Engineer: The target is a glycosyltransferase subfamily 4-like N-terminal domain-containing protein from Bacteroidota: MNILITNIIIDNNSGTEMYVIELAIELKKRGHSVEVFTLNIGKSADLLRSHDINIVNRLKSLKKKPDIIHAHHNIVTALAANYFRNTPIVFFCT

The starting nanobody, numbered sequentially along its chain, is: EVQLVESGGGLVQAGGSLRLSCAASGFTFSRATMTWYRQAPGKEREWVAAIDDGGETAYADSVKGRFTISRDNSKNTVYLQMNSLKPEDTAVYYCNVLLPLSRVGYLNYWGQGTQVTVSS

Computed backbone of the complex, before any changes:
């Protein structure tokens, strides 16, 4: 399954950022194709790259059309929804 | 029903300022993420700025430092303060909201747009 995970920033050690990173790694371990979209790519992204998980800051740079979007209720989810109009989105509520 | 009404567009000289407003109704505004998009003639619609329910903001690189998004939950209104305007900012500006139906699925609403024209 092609999974897109969205978060507003991947730059520091916030709990939300680490949750997104850990989720991406776990989904890849389970055999999914995983990519991450964020508006700000920083040093925390190195952990994703060390697990061969593509991280992009532009939706047009994604390697695959996602089958599903795993999203926090945040700004980047709105951007992804408007770009991938036919892809279902699962919101991770607070 | 959901309505989004943009206003505040117009003609302005380069270096000038405009403030756009988007009046919203038909949903719980205080819990929504509000977004501005723009579309120049012959180009695809592009994201400009967004503000979430907690007041966190994000901007496209092309407008950072010049544009400021804000919201007034008592007036159900989101604003875009546009400073140091350039001719490349010329576009129709659209207000957008994405409303989750549940943990899965959403509804997507757009305003009619307001024209901004920046002359040199």
């Amino acid at each position: 399954m092609n999974i897109l995970i969205t978060n507003i920033i991947i730059d520091n050690n916030s709990g939300t950022e680490m949750y997104v990173i850990e989720l991406a790694i776990e989904l890849k371990k389970r055999g999914h194709s995983v990519e991450v979209f964020t508006l700000n790519i920083g040093k925390s992204a190195d952990l994703l790259r060390s697990h061969d998980i593509n991280i992009v800051n532009r939706l047009k740079s994604l390697k695959k059309k996602p089958d599903i979007i795993h999203a926090h209720h945040n700004i980047v989810t709105a951007l992804a929804a408007n770009y991938f109009r036919n892809t279902p989105i699962v919101f991770f509520c607070t | 029903e959901v309505q989004l009404v943009e206003s505040g567009g117009g003609l302005v000289q380069a270096g000038g300022s405009l403030r756009l407003s988007c009046a919203a109704s038909g949903f719980t505004f205080s819990r929504a993420t509000m977004t501005w998009y723009r579309q120049a003639p012959g180009k695809e619609r592009e994201w400009v700025a967004a503000i979430d329910d907690g007041g966190e903001t994000a901007y496209a690189d092309s407008v950072k430092g010049r544009f400021t998004i804000s919201r007034d939950n008592s007036k159900n209104t989101v604003y875009l303060q546009m400073n140091s305007l350039k001719p490349e900012d010329t576009a129709v500006y659209y207000c957008n909201v994405l409303l989750p139906l549940s943990r899965v699925g959403y509804l997507n609403y757009w305003g009619q747009g307001t024209q901004v024209t920046v002359s040199s």

Analyst: All structures here, and all verdicts on whether binding rises, falls or holds, are computed rather than measured.

Engineer: Binder D53, in CDR2, has no steady target contact. Does predicted binding get worse or better with D53S?

Analyst: Most likely neither. Serine makes no steady contact either, so the charge seems dispensable. The parent sequence keeps D53.

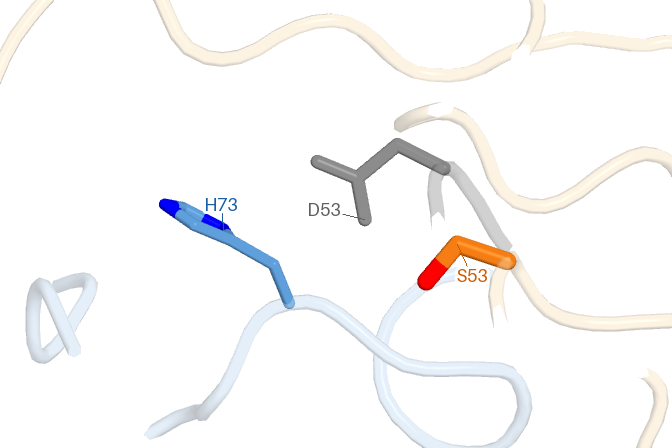
D53S near target H73, with the old side chain gray, the new one orange and target residues blue. Here and below, any dashes link polar atoms that lie close in one sampled model; the discussion ignores those that don't recur across predictions.

Engineer: P100, in CDR3, rests on target F91. Which direction does predicted affinity move with P100R?

Analyst: Sharply upward, and this becomes the parent sequence. Arginine still lies against F91, while binder E56 gains a hydrogen bond to target H73 and binder Y106 leaves target A81. Removing the rigid proline may let the loop settle better.

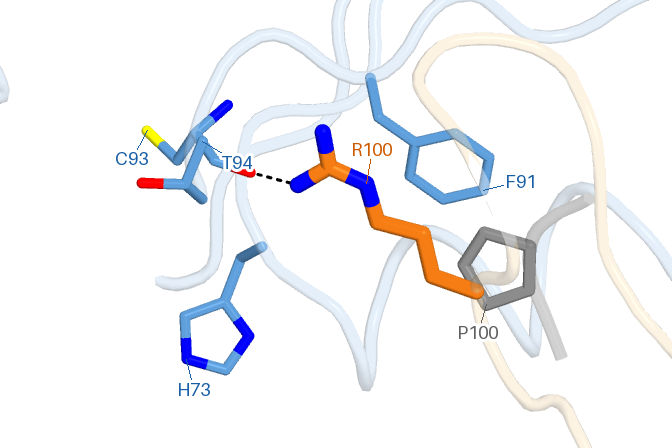
P100R with target H73, F91, C93 and T94.

Engineer: T33, in CDR1, touches target N74 and I75, and E56, in CDR2, bonds to H73. Does T33A with E56L reduce binding?

Analyst: Yes, it is predicted to, so neither is kept. Alanine holds N74 but loses I75, and leucine trades the hydrogen bond for contact with target I8. Either loss could be responsible.

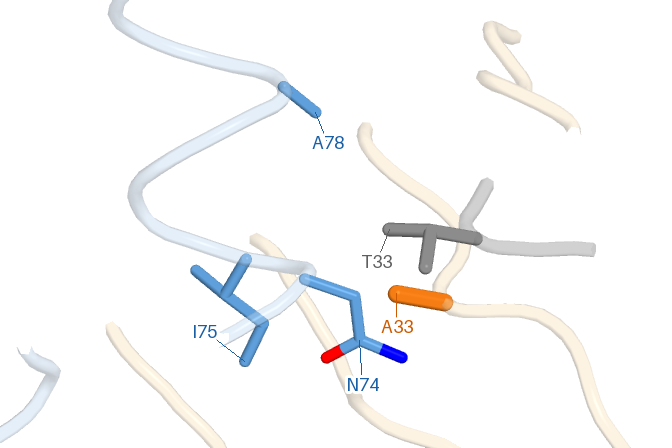
T33A with target N74, I75 and A78.

Engineer: G54, in CDR2, has no steady contact, and L98, in CDR3, touches target A78. Say we engineer in G54K and L98F. Gain, loss, or no real change?

Analyst: A predicted gain, and both join the parent sequence. F98 spans target T77, A78, A81, I89 and F91, while K54 finds no steady partner. The ring plausibly fills this largely hydrophobic patch between helix and strand, though the pair doesn't isolate its effect.

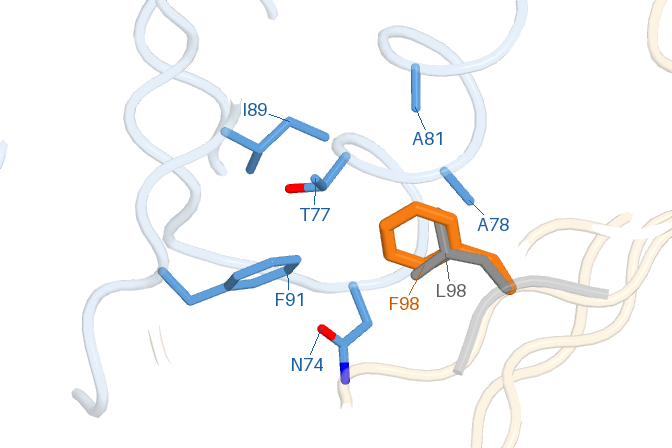
L98F with target N74, T77, A78, A81, I89 and F91.

Engineer: D52, in CDR2, sits against target I75. What is the expected affinity change for D52Y?

Analyst: A large decrease, so D52 stays. The variant has no reliable docked position, perhaps because tyrosine is too bulky here.

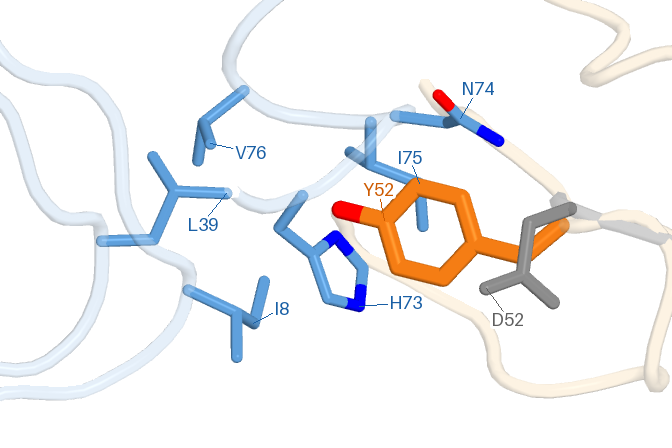
D52Y laid onto the parent's pose, with target I8, L39, H73, N74, I75 and V76.

Engineer: A50, in CDR2, also contacts target I75. Is binding better or worse with A50N?

Analyst: Much worse, most likely, and it is dropped. No dependable complex emerges. A larger side chain may not fit where alanine's methyl meets the isoleucine.

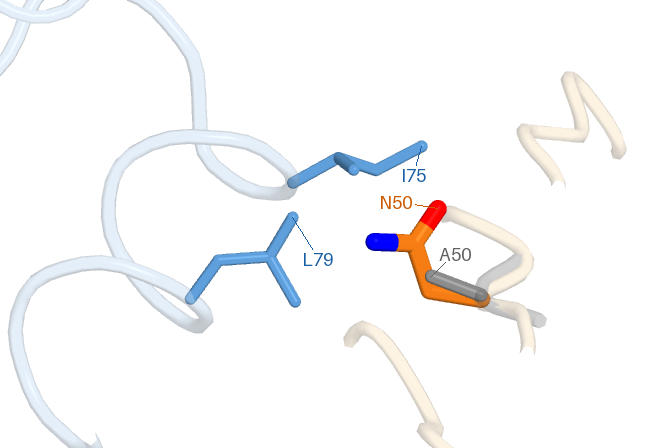
A50N laid onto the parent's pose, with target I75 and L79.

Engineer: A58, further along CDR2, grazes target L39 and I75. Which way does affinity move with A58Y?

Analyst: Steeply downward in the prediction, so alanine stays. The binder's placement becomes uncertain, suggesting that this light contact leaves no room for a ring.

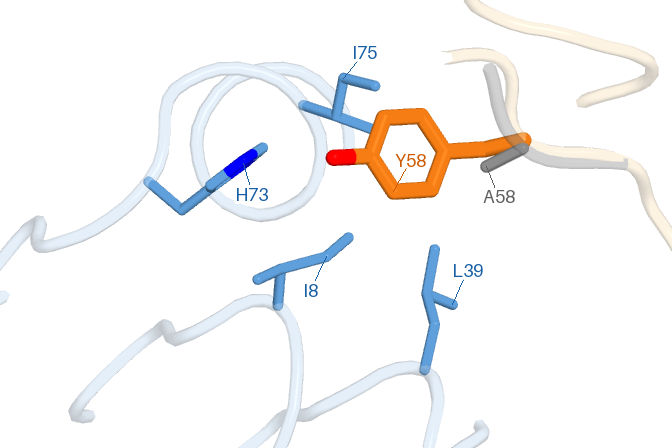
A58Y laid onto the parent's pose, with target I8, L39, H73 and I75.

Engineer: T33 touches target N74 and I75, and N108, in CDR3, hydrogen-bonds to target N82. Does T33Y with N108L reduce binding?

Analyst: Yes, the predicted drop is large, and both are discarded. Tyrosine keeps threonine's partners, but leucine can only lean on N82. Binder E56 also loses target H73, and binder F98 loses target I89. The missing bonds or tyrosine's bulk could explain it.

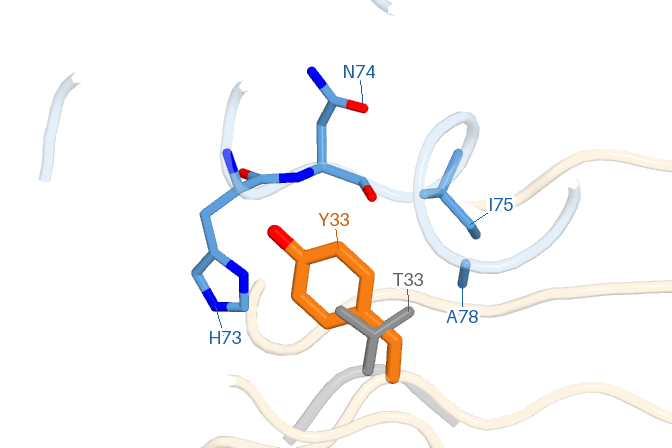
T33Y with target H73, N74, I75 and A78.

Engineer: Say we replace A58, with its faint contact to target L39 and I75, using A58D. Gain, loss, or no real change?

Analyst: A predicted loss, so it isn't kept. Aspartate presses on L39, and binder E56 loses its bond to target H73. Like tyrosine, it may crowd the site, and its charge is a poor match for leucine.

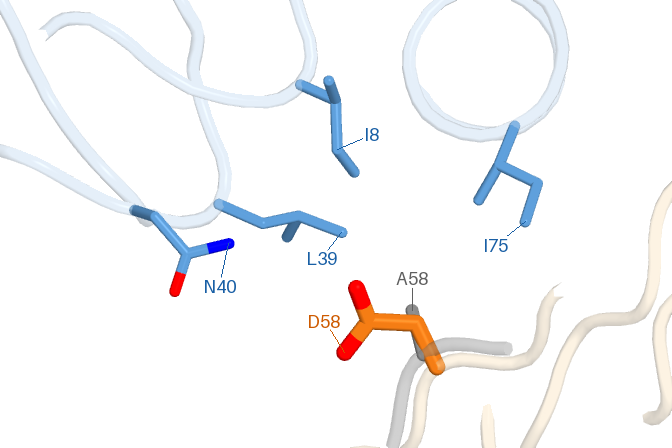
A58D with target I8, L39, N40 and I75.

Engineer: N96, in CDR3, hydrogen-bonds to target N82. What affinity change is expected for N96S?

Analyst: A decrease, so N96 remains. Serine still bonds to N82, and binder W110 adds a bond to it, so the contacts don't explain the drop.

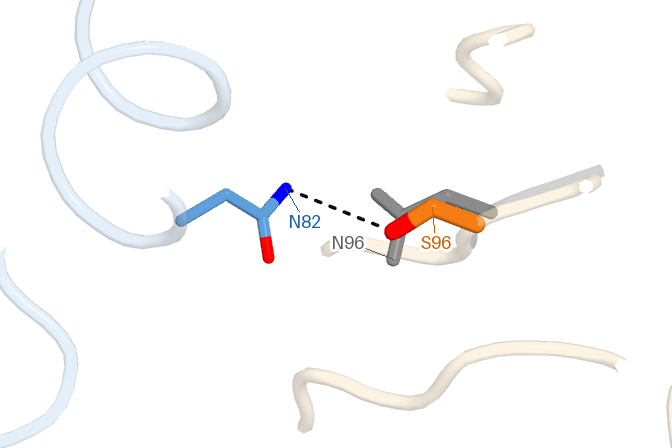
N96S with target N82.

Engineer: F98 covers target T77, A78, A81, I89 and F91, and R100 touches F91. Does binding get worse or better with the reversions F98L and R100P?

Analyst: Far worse, most likely, so F98 and R100 stay. Leucine and proline each touch only F91, and binder W47 loses target L39. Binder A58 gains target I75, and binder Y106 gains target A81 and a bond to the R85 backbone, apparently without compensating. K54 is still present, so it evidently can't sustain the improvement alone.

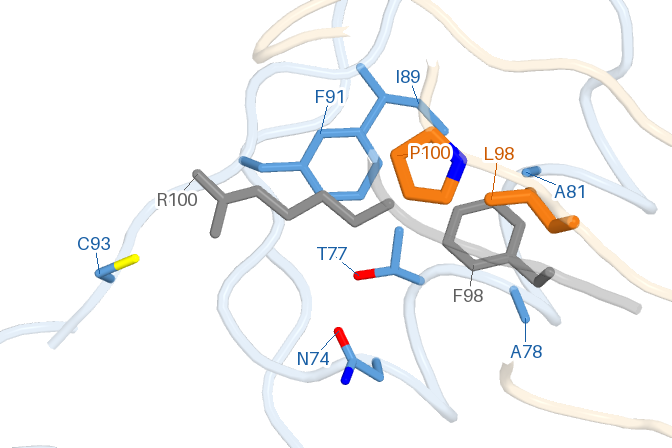
F98L and R100P with target N74, T77, A78, A81, I89, F91 and C93.

Engineer: Back at N96 and its bond to target N82, which direction does affinity move with N96A?

Analyst: Downward, by prediction, and it is set aside. Alanine makes no steady contact, and the bonds from binder N108 to target N82 and binder E56 to target H73 disappear. Since serine also falls short, asparagine's reach and amide geometry may matter.

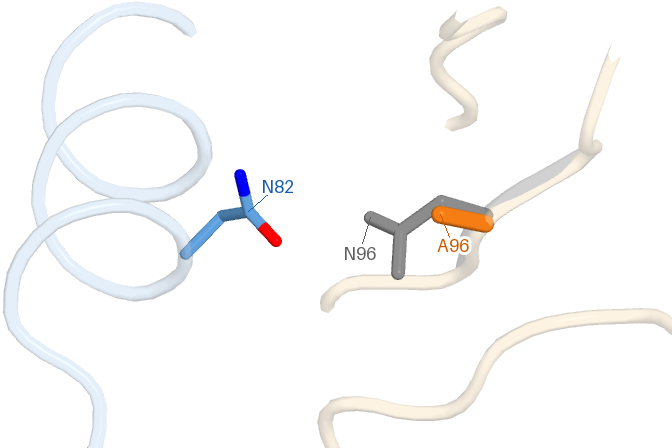
N96A with target N82.

Engineer: T57, in CDR2, only brushes target I75. Does T57N reduce binding?

Analyst: No, predicted binding holds. Asparagine brushes I75 just as lightly, so little seems to depend on this side chain. The parent sequence is unchanged.

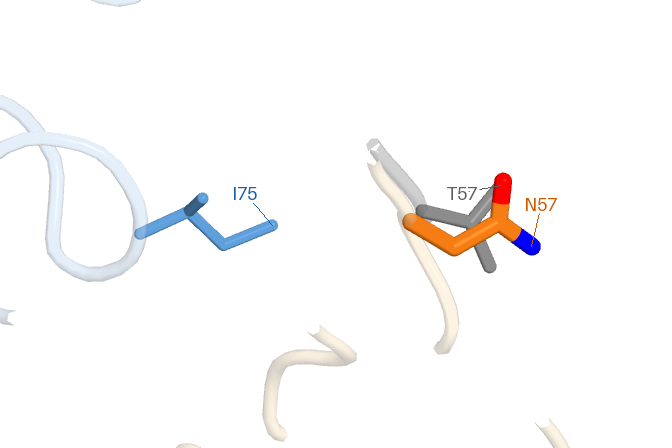
T57N with target I75.

Engineer: D53 now skims target N74, and F98 covers the patch from target T77 to F91. Say we introduce D53V and F98R. Gain, loss, or no real change?

Analyst: A heavy predicted loss, with no trustworthy binding arrangement, so neither is kept. Position 53 tolerates serine, so I suspect the charged arginine on a hydrophobic patch, though valine isn't tested alone.

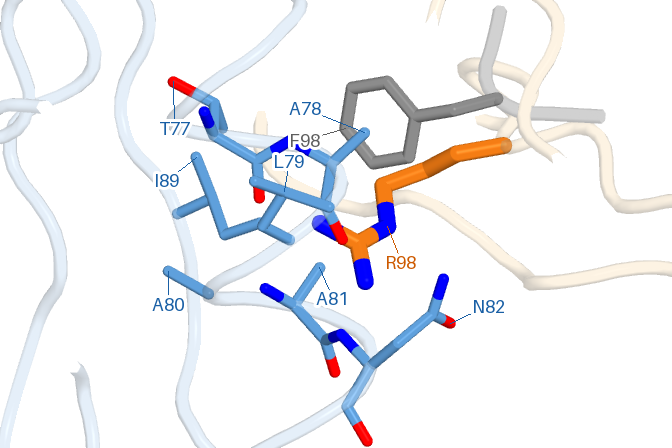
F98R laid onto the parent's pose, with target T77, A78, L79, A80, A81, N82 and I89.

Engineer: D53 skims target N74, and K54 has no steady partner. What is the expected affinity change for D53N with K54R?

Analyst: None to speak of, and the parent sequence stands. Asparagine still skims N74, arginine just reaches target T94, and binder A58 settles against target I75. Both mutated positions appear peripheral.

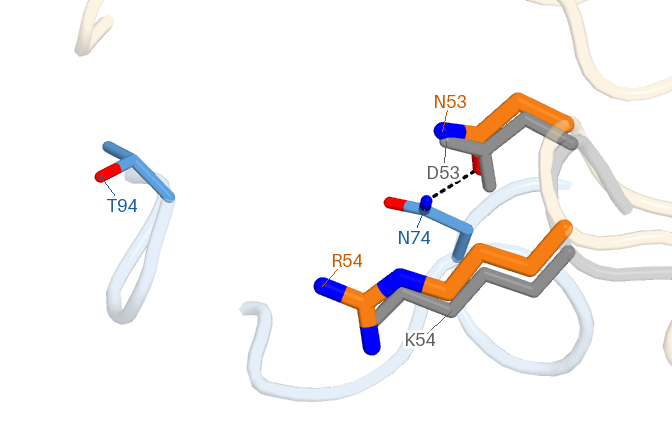
D53N and K54R with target N74 and T94.

Engineer: A50 contacts target I75, and R103, in CDR3, forms a backbone-to-backbone hydrogen bond with target F91. Is binding worse or better with A50F and R103K?

Analyst: Much worse, most likely, so both are rejected. The complex can't be placed with confidence. Lysine could in principle keep a backbone bond, and A50N also fares badly, so crowding at position 50 is the likelier cause, though unproven.

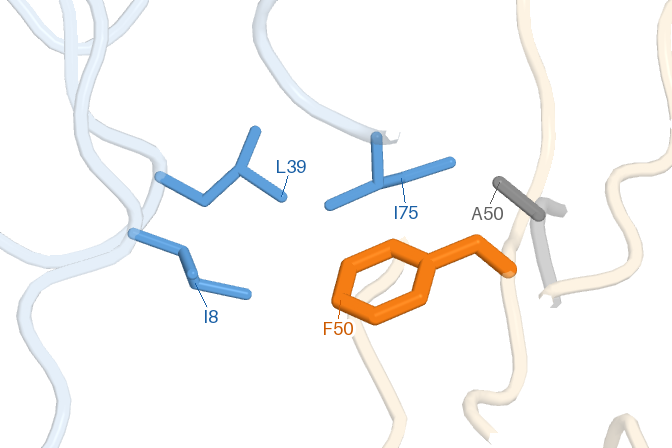
A50F laid onto the parent's pose, with target I8, L39 and I75.

Engineer: Which design is best overall?

Analyst: The one carrying G54K, L98F and P100R, which has a confidently modelled interface and is predicted to bind far better than the start: EVQLVESGGGLVQAGGSLRLSCAASGFTFSRATMTWYRQAPGKEREWVAAIDDKGETAYADSVKGRFTISRDNSKNTVYLQMNSLKPEDTAVYYCNVFLRLSRVGYLNYWGQGTQVTVSS

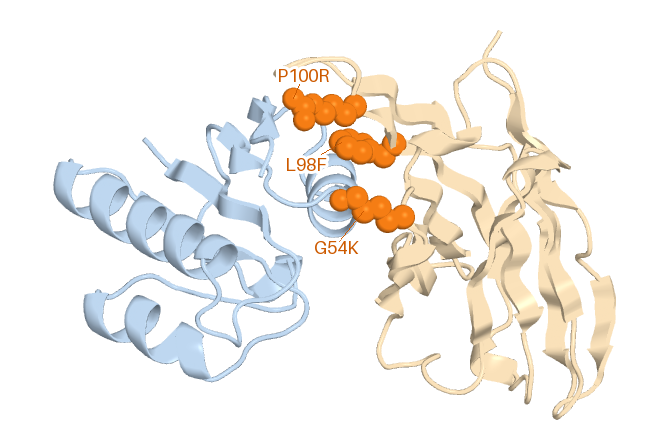
The final complex, with the target pale blue, the binder pale orange and side chains that differ from the start as orange spheres.

Engineer: So what does this target want from a binder?

Analyst: In CDR3, the predictions favor an aromatic F98 across target T77, A78, A81, I89 and F91, and arginine over proline at 100. Binder Y106 adds packing on I89 and F91, and the backbone of binder R103 pairs with F91.

Target N82 takes hydrogen bonds from binder Y37, N96 and N108, with W110 packed against it, and asparagine is preferred at 96. Binder E56 bonds to target H73, and binder W47 covers target L39 and L79.

Around target I75, the predictions favor the binder's compact T33, A50, D52 and A58, while positions 53, 54 and 57 accept modest polar swaps. They disfavor enlarging 50, 52 or 58, shortening 96 and, less certainly, putting a charge at 98.